Designing an antibody against a CdiI immunity protein

Our target is a CdiI immunity protein domain-containing protein from Chloroflexota. The site is a stretch of helices and loops, with a hydrophobic patch alongside charges of both signs.

Here is the target: MDATLTKIQNLERIYIGGFGDDFMDRALDKLMAQQRSEDEISLRVLQADLAELEQRYGIRSDEFAQRYRQGGVGDAADFVEWNALYRMYTKVQNRLSLLQG

And here is our starting antibody Fv: VH: DVQLQESGPSLVKPSQTLSLTCSVTGDSISNGFWSWIRKFPGNRLEYMGYVTNKGVTYYNPSLKSRISITRDTSKNQYYLDLNSVTTEDTATYYCANDFFGYWGQGTLVTVSA VL: DIVLTQSPATLSVTPGNSVSLSCRASQSVGDHVHWYQQKSHESPRLLIKYASELESGIPSRFRGRGRGTRFRLSINSVETEDFGMYFCQQSFYLPLTFGGGTKLEIK

Modelled complex:
Amino acid sequence: MDATLTKIQNLERIYIGGFGDDFMDRALDKLMAQQRSEDEISLRVLQADLAELEQRYGIRSDEFAQRYRQGGVGDAADFVEWNALYRMYTKVQNRLSLLQG
Amino acid sequence: DVQLQESGPSLVKPSQTLSLTCSVTGDSISNGFWSWIRKFPGNRLEYMGYVTNKGVTYYNPSLKSRISITRDTSKNQYYLDLNSVTTEDTATYYCANDFFGYWGQGTLVTVSA
Amino acid sequence: DIVLTQSPATLSVTPGNSVSLSCRASQSVGDHVHWYQQKSHESPRLLIKYASELESGIPSRFRGRGRGTRFRLSINSVETEDFGMYFCQQSFYLPLTFGGGTKLEIK
């Protein structure tokens, strides 16, 4: 990751210096669009998985996560999974927000 | 339709254990969270605790170690045990599912010598 | 524990008029406030969940709003069957807590 971050920093220097071109613009646009598309798909799958758990237990996932954090539900396997899915959902949602901005 | 019905004694002596049963029809208690709530004279409601579909419990700290909530999935029932009761435990006791869309009718339990 | 303060304690109204009931939380609970009606000799009935979501089968004259620490339940054109106790309840922090209630009575 440090090596990749260095590459991104170098691309920034290239653009600031006026060396950017149409090829680099199109490559970045394609990368960002691909990642956005993948995250949109992932978000829908996560939403469906969370909706099933919400239906089964009758509480919203953010309320479940708060109870989980407070030690109010224990660590049965499906509750560990529910918390992990919710954490993934929030991470993907945040990344998608960054990709649009 | 989900229906809940409380049953148990209406009179309990101080220092004894209050024991109630909630019978559930129309859904399995293997799904969701199942709660006990009580209403004191004067209209104050207190959340007592729940049991999950996996048998994990949560209890209101105000009840300390006096409370126990258990279940029997083969009978589709869950239970409240409240130890060492006093007259201050006189209340109407309700069972409810955790999203509180379905409540039992309530049972008045009087703690009196 | 989260304290929910309901006001007024008693509200007298002539049928056909509208009312608004207040619930204030001692700290932010997001939108995790729910409203119940309880008539004499009946169990509580869920009206509104998550501050503003009308429960299935509840008349549209009931409306909830709020977030954070301040919540309101409105009843537009009160009907005679609406008289009774109203409770708010928060579900964001354990233990779950209820407000002290507002009695809605005929004027």
């Amino acid at each position: 990751m440090d090596a990749t971050l260095t590459k991104i920093q170098n691309l920034e220097r290239i653009y600031i210096g006026g060396f950017g071109d149409d090829f680099m613009d199109r490559a970045l646009d394609k990368l960002m669009a691909q990642q956005r598309s993948e995250d949109e798909i992932s978000l829908r799958v996560l939403q469906a998985d969370l909706a099933e758990l919400e239906q089964r237990y009758g509480i919203r996932s953010d309320e479940f996560a708060q109870r989980y954090r407070q030690g109010g539900v224990g660590d049965a396997a499906d509750f560990v999974e529910w918390n992990a899915l919710y954490r993934m959902y929030t991470k993907v949602q945040n990344r998608l927000s960054l990709l649009q901005g | 339709d989900v229906q809940l019905q409380e049953s148990g004694p209406s009179l309990v002596k101080p220092s004894q254990t209050l024991s109630l049963t909630c019978s559930v029809t129309g859904d399995s208690i293997s799904n969701g969270f199942w709660s006990w709530i009580r209403k004191f004279p004067g209209n104050r409601l207190e959340y007592m605790g729940y049991v999950t579909n996996k048998g994990v419990t949560y209890y209101n700290p105000s009840l300390k170690s006096r409370i126990s909530i258990t279940r029997d999935t083969s009978k589709n029932q869950y239970y409240l045990d409240l130890n060492s009761v006093t007259t201050e435990d006189t209340a109407t006791y309700y069972c409810a599912n955790d999203f509180f869309g379905y409540w039992g009718q309530g049972t008045l339990v009087t703690v009196s010598a | 524990d989260i304290v929910l303060t309901q006001s007024p304690a008693t509200l007298s109204v002539t049928p056909g008029n509208s009312v608004s009931l207040s619930c204030r939380a001692s700290q932010s609970v997001g939108d995790h406030v729910h409203w119940y009606q309880q008539k004499s000799h009946e169990s509580p009935r869920l009206l509104i969940k998550y501050a503003s979501e009308l429960e299935s089968g509840i008349p549209s004259r009931f409306r909830g709003r709020g977030r954070g620490t301040r919540f309101r339940l409105s009843i537009n054109s009160v009907e005679t069957e609406d008289f009774g106790m109203y409770f708010c309840q928060q579900s964001f922090y354990l233990p779950l807590t209820f407000g002290g209630g507002t009695k809605l009575e005929i004027k």

Numbering runs sequentially along each chain. Antibody residues are labeled heavy or light, and the others belong to the target. Initially, the heavy chain covers the target's Y57, I59, V73 and F79, while the light chain faces R60, D62, E63 and Q66. Every structure and binding effect we discuss is computed, and none has been checked by experiment. Each variant is built on, and compared with, the best design so far, the current lead.

1. We begin with heavy D98Y in CDR-H3, and predicted affinity rises. The aspartate forms a salt bridge with R67 but sits near the negative E63. Tyrosine hydrogen-bonds to both and rests against I59 and E63. Added packing and relief from repulsion probably outweigh the lost salt bridge. This becomes the current lead.

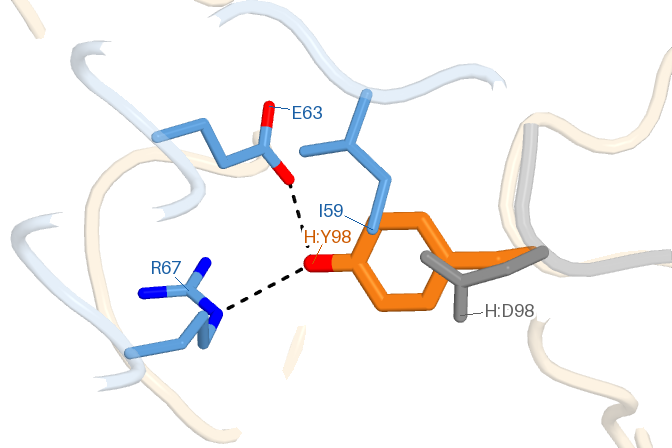
Heavy D98Y beside I59, E63 and R67, with the old side chain gray, the new one orange and target residues blue. Each close-up shows one of several predicted models, with close polar atoms joined by dashes; the description keeps to bonds found in a majority of the models.

2. Heavy Y50V, in CDR-H2, is predicted to be severely damaging. The tyrosine hydrogen-bonds to the backbone of G72; with valine, the antibody cannot be placed reliably. Perhaps a short, nonpolar side chain offers nothing in exchange for that contact. We keep the current lead.

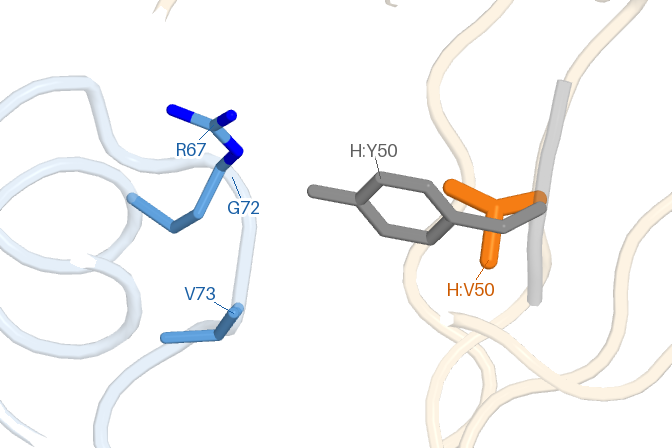
Heavy Y50V superimposed on the earlier pose, near target R67, G72 and V73.

3. Next we combine light D31W, Y50E, E53D and S91K, across all three light-chain loops. Predicted affinity falls. The antibody shifts, trading these positions' bonds to R60, E63 and R67 for light W31 against S42, M88 and V92, and a salt bridge from light K91 to D49. Light E50 also lands near D49, where repulsion is likely. We cannot single out a culprit, and keep none of them.

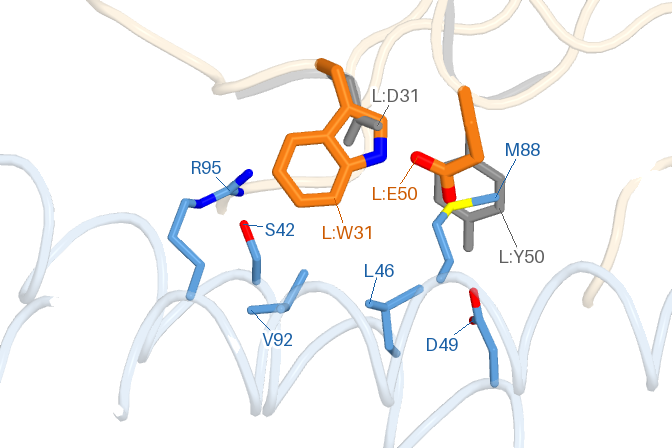
Light D31W and Y50E near target S42, D49, M88 and V92, with the old binder overlaid on the new pose.

4. With heavy F33V in CDR-H1, predicted affinity falls sharply. The phenylalanine lies against I59, V73 and F79, whereas the valine variant finds no dependable pose. Valine is hydrophobic too, but probably too small to span this patch. The ring stays.

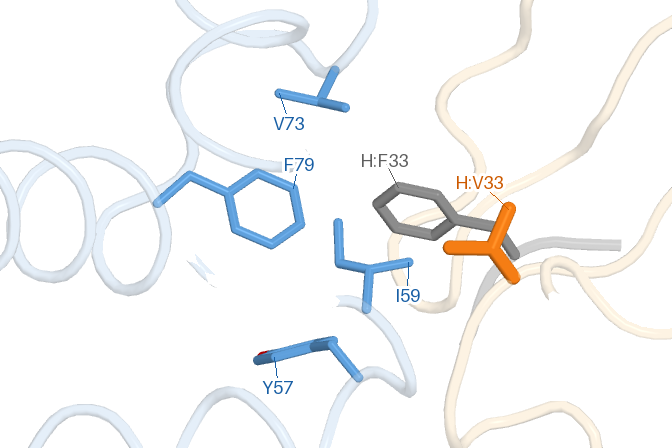
Heavy F33V among target Y57, I59, V73 and F79.

5. Pairing heavy F99G in CDR-H3 with light F92W in CDR-L3 is predicted to be advantageous. Glycine gives up most of the contact with G58 and I59. Meanwhile, where light F92 only grazes Q66 and R67, tryptophan presses against D62 and Q66, hydrogen-bonds to Q66, and bonds through its backbone to Q66 and R67. Either mutation could supply the gain, and both go forward.

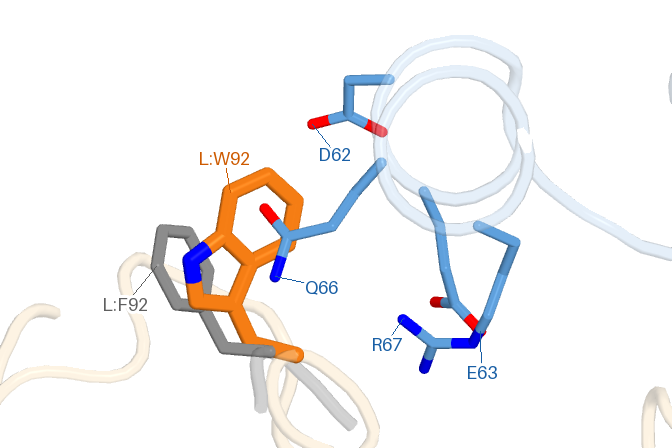
Light F92W beside target D62, E63, Q66 and R67.

6. Now take light H32F in CDR-L1: predicted affinity falls steeply. Histidine hydrogen-bonds to R60, D62 and E63, which a phenylalanine side chain cannot do, and no convincing pose emerges. Those bonds seem to matter in the current lead, which we retain.

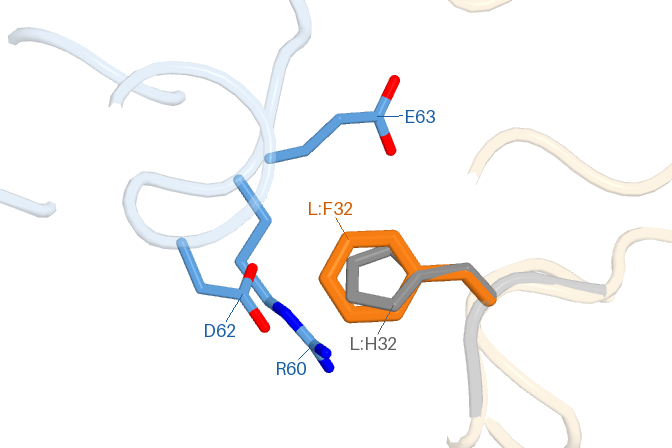
Light H32F superimposed on the earlier pose, near target R60, D62 and E63.

7. This variant joins heavy Y50G, V56F and Y98I with light D31W, and is predicted to be damaging. Hydrogen bonds to G72, E63 and R67 disappear, along with the salt bridge to R60. In a different pose, heavy F56 meets S42, L46 and M88, heavy I98 meets V80 and E81, and light W31 lies along R69 to G71. The new packing apparently fails to repay the lost polar contacts, so we discard it.

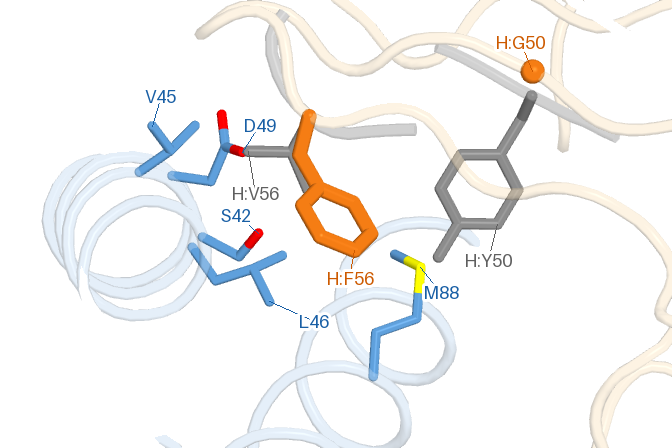
Heavy V56F and Y50G near target S42, L46 and M88, with the old binder overlaid on the new pose.

8. When heavy F33M and N53T accompany light H34S and S91I, predicted affinity falls a long way. No trustworthy pose remains. We have removed the ring on the hydrophobic patch and replaced heavy N53 and light S91, which hydrogen-bond to Y57 and E63 respectively; light H34 only skims E63. Several losses may add up, and the current lead stands.

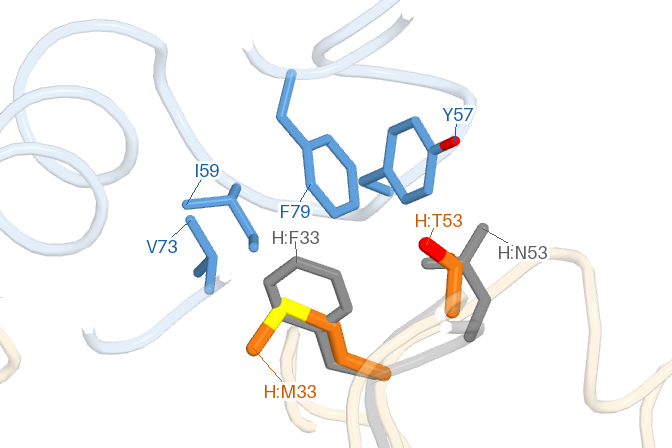
Heavy F33M and N53T superimposed on the earlier pose, near target Y57, I59, V73 and F79.

9. Heavy T52M with light Y50E, W92Y and Y93G is predicted to be highly damaging. The pose becomes uncertain, so we reason from the current lead. There, light Y50 hydrogen-bonds to E63 and the backbone of R60, and a glutamate might repel E63. But heavy T52 touches V73 and light W92 holds Q66, so the cause is unresolved. Nothing carries forward.

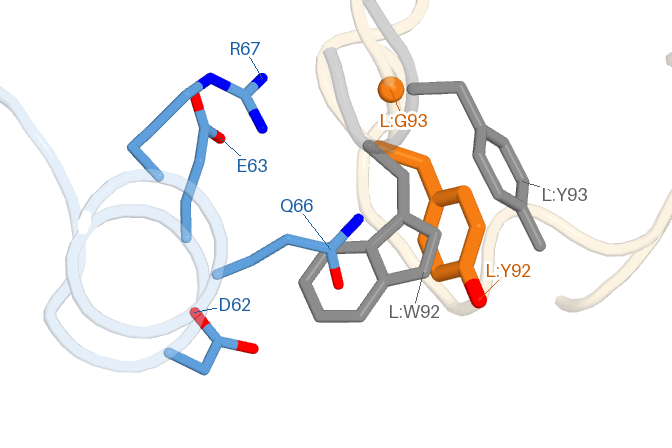
Light W92Y and Y93G superimposed on the earlier pose, near target D62, E63, Q66 and R67.

10. We turn to heavy G32R in CDR-H1, and predicted affinity falls dramatically. Glycine merely brushes Y57, so its contacts do not explain why the variant lacks a reliable pose. The loop may need glycine's flexibility or small size, and we leave it there.

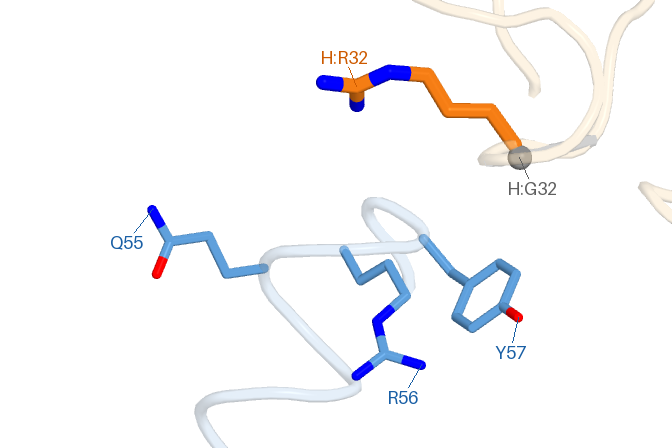
Heavy G32R superimposed on the earlier pose, near target Q55, R56 and Y57.

11. Combining heavy K54E with light H32W, S91A and W92F is predicted to be very damaging. The complex has no dependable arrangement. Heavy K54 rests on A76, while the three light-chain mutations all replace hydrogen-bonding residues facing the stretch from R60 to R67. Disturbing two partners of E63 while adding bulk may be too much. We set this variant aside.

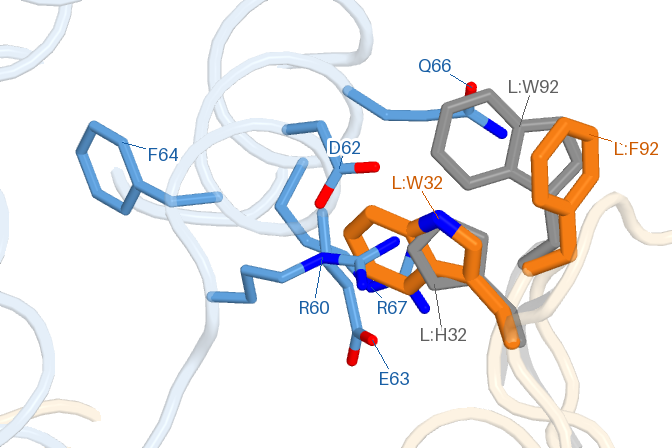
Light H32W and W92F superimposed on the earlier pose, near target R60, D62, E63, Q66 and R67.

12. With heavy Y50E and F100G, in CDR-H2 and CDR-H3, predicted affinity falls. Glutamate exchanges the bond to G72 for a salt bridge with R67, which loses its bonds to the backbones of light S91 and W92. Heavy position 100 has no consistent target contact either way, though removing its ring might unsettle the loop. The effects cannot be separated, and the current lead holds.

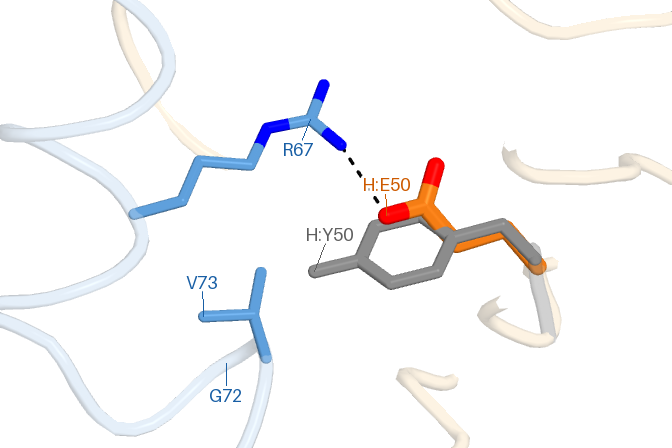
Heavy Y50E beside target R67, G72 and V73.

13. Now we put heavy Y50E and K54E together with light H32F and W92F. Predicted affinity rises. Heavy E50 again pairs with R67, heavy E54 keeps the contact with A76, and heavy N31 and N53 gain packing around the hydrophobic patch. Light F32 gives up histidine's hydrogen bonds and lies against D62 and E63, while light F92 still holds Q66. Notice that each mutation has appeared in a losing variant, so their effects seem to depend on their company. All four enter the current lead.

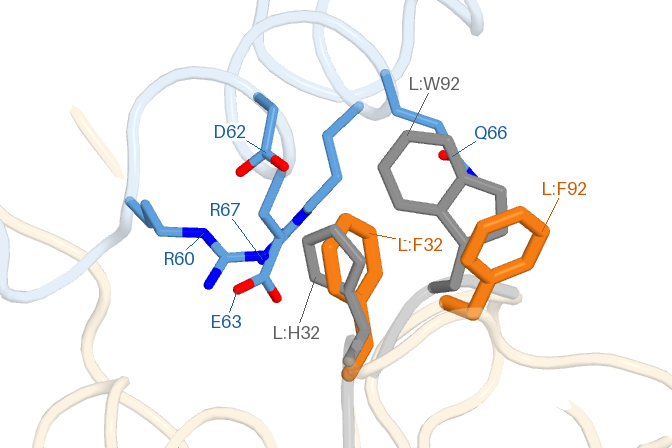
Light H32F and W92F beside target R60, D62, E63, Q66 and R67.

14. Heavy Y98H, back in CDR-H3, is predicted to be strongly damaging. Histidine keeps the contact with I59 and the hydrogen bond to E63, even adding one to R67, but no longer packs against E63. The larger tyrosine may fill the space better, although these contacts hardly account for so large a loss. Tyrosine stays.

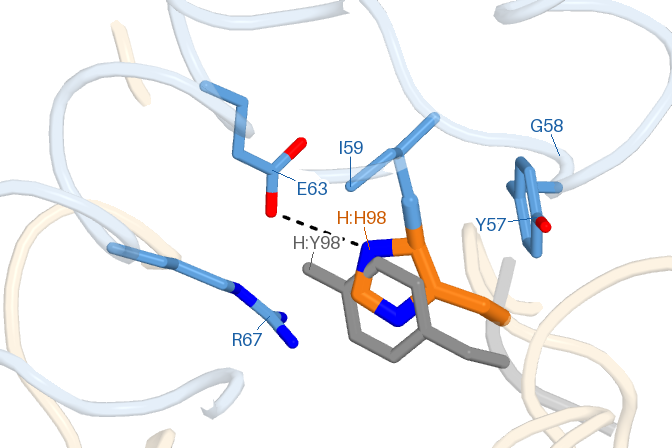
Heavy Y98H among target Y57, G58, I59, E63 and R67.

15. Heavy N31D and N53T with light S91T and F92Y are predicted to be tolerated, with essentially no net change. Heavy D31 gains a salt bridge to R56 and a hydrogen bond to Y57, but approaches the negative D78. Heavy T53 packs against Y57 instead of hydrogen-bonding to it, while light T91 and Y92 preserve bonds to E63 and Q66. Gains and losses plausibly cancel, and the current lead is unchanged.

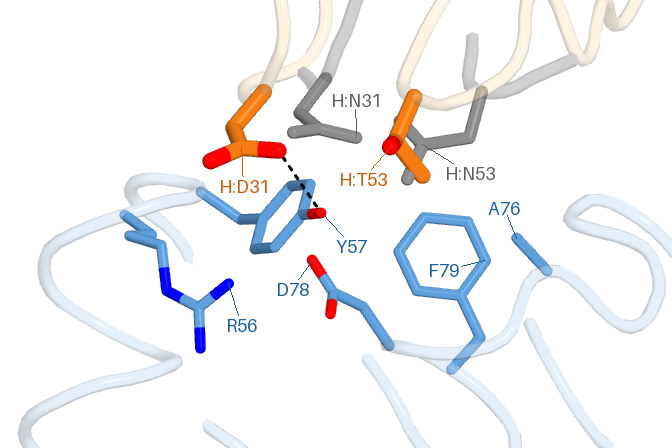
Heavy N53T and N31D beside target R56, Y57, A76, D78 and F79.

16. With heavy T52L in CDR-H2, predicted affinity rises. Threonine scarcely reaches V73 and F79, whereas leucine settles against both, probably because a longer, nonpolar side chain suits this patch. Heavy F100 also gains contact with R56 and Y57, while heavy V56 lets go of V73. We keep the mutation.

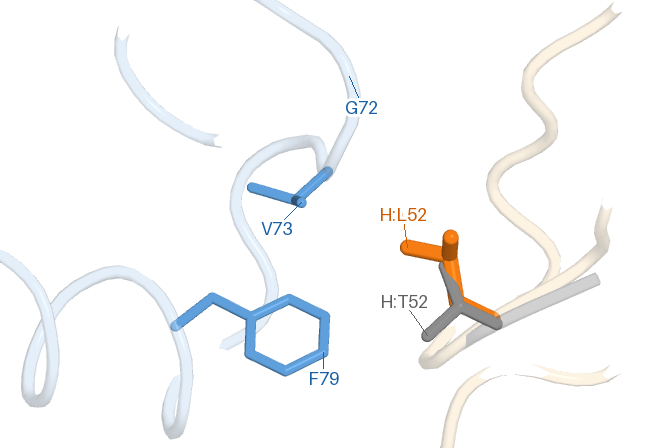
Heavy T52L beside target G72, V73 and F79.

That last variant is our best overall, with a confidently modeled interface and predicted affinity far above the start. It carries heavy Y50E, T52L, K54E, D98Y and F99G, plus light H32F; light position 92 is back to phenylalanine.

Here is its sequence: VH: DVQLQESGPSLVKPSQTLSLTCSVTGDSISNGFWSWIRKFPGNRLEYMGEVLNEGVTYYNPSLKSRISITRDTSKNQYYLDLNSVTTEDTATYYCANYGFGYWGQGTLVTVSA VL: DIVLTQSPATLSVTPGNSVSLSCRASQSVGDFVHWYQQKSHESPRLLIKYASELESGIPSRFRGRGRGTRFRLSINSVETEDFGMYFCQQSFYLPLTFGGGTKLEIK

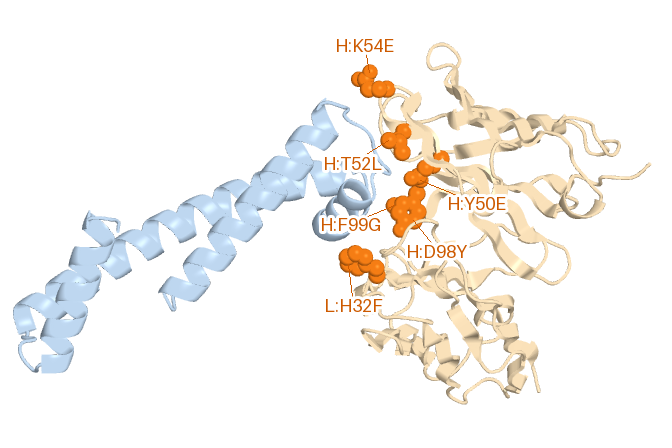
The final complex, with the target pale blue, the binder pale orange and side chains that differ from the start as orange spheres.

So what does this target want? The predictions favor substantial hydrophobic side chains over Y57, I59, V73 and F79, namely phenylalanine at heavy 33 and leucine at heavy 52. At heavy 98, they prefer tyrosine to aspartate or histidine, linking I59 with E63. Single mutations support all three choices.

On the charged side, the evidence comes mostly from combinations. The favored design meets R67 with glutamate at heavy 50, and R60 with acids at light 31 and 53. It offers E63 hydroxyl groups from light 50 and 91, and lays aromatic rings from light 32 and 92 along D62, E63 and Q66.

The predictions discourage small side chains at heavy 33 or 50, arginine at heavy 32, and stripping several polar partners from E63 at once. They also favor judging mutations in context: phenylalanine at light 32 is predicted to be damaging alone, yet belongs to the best combination.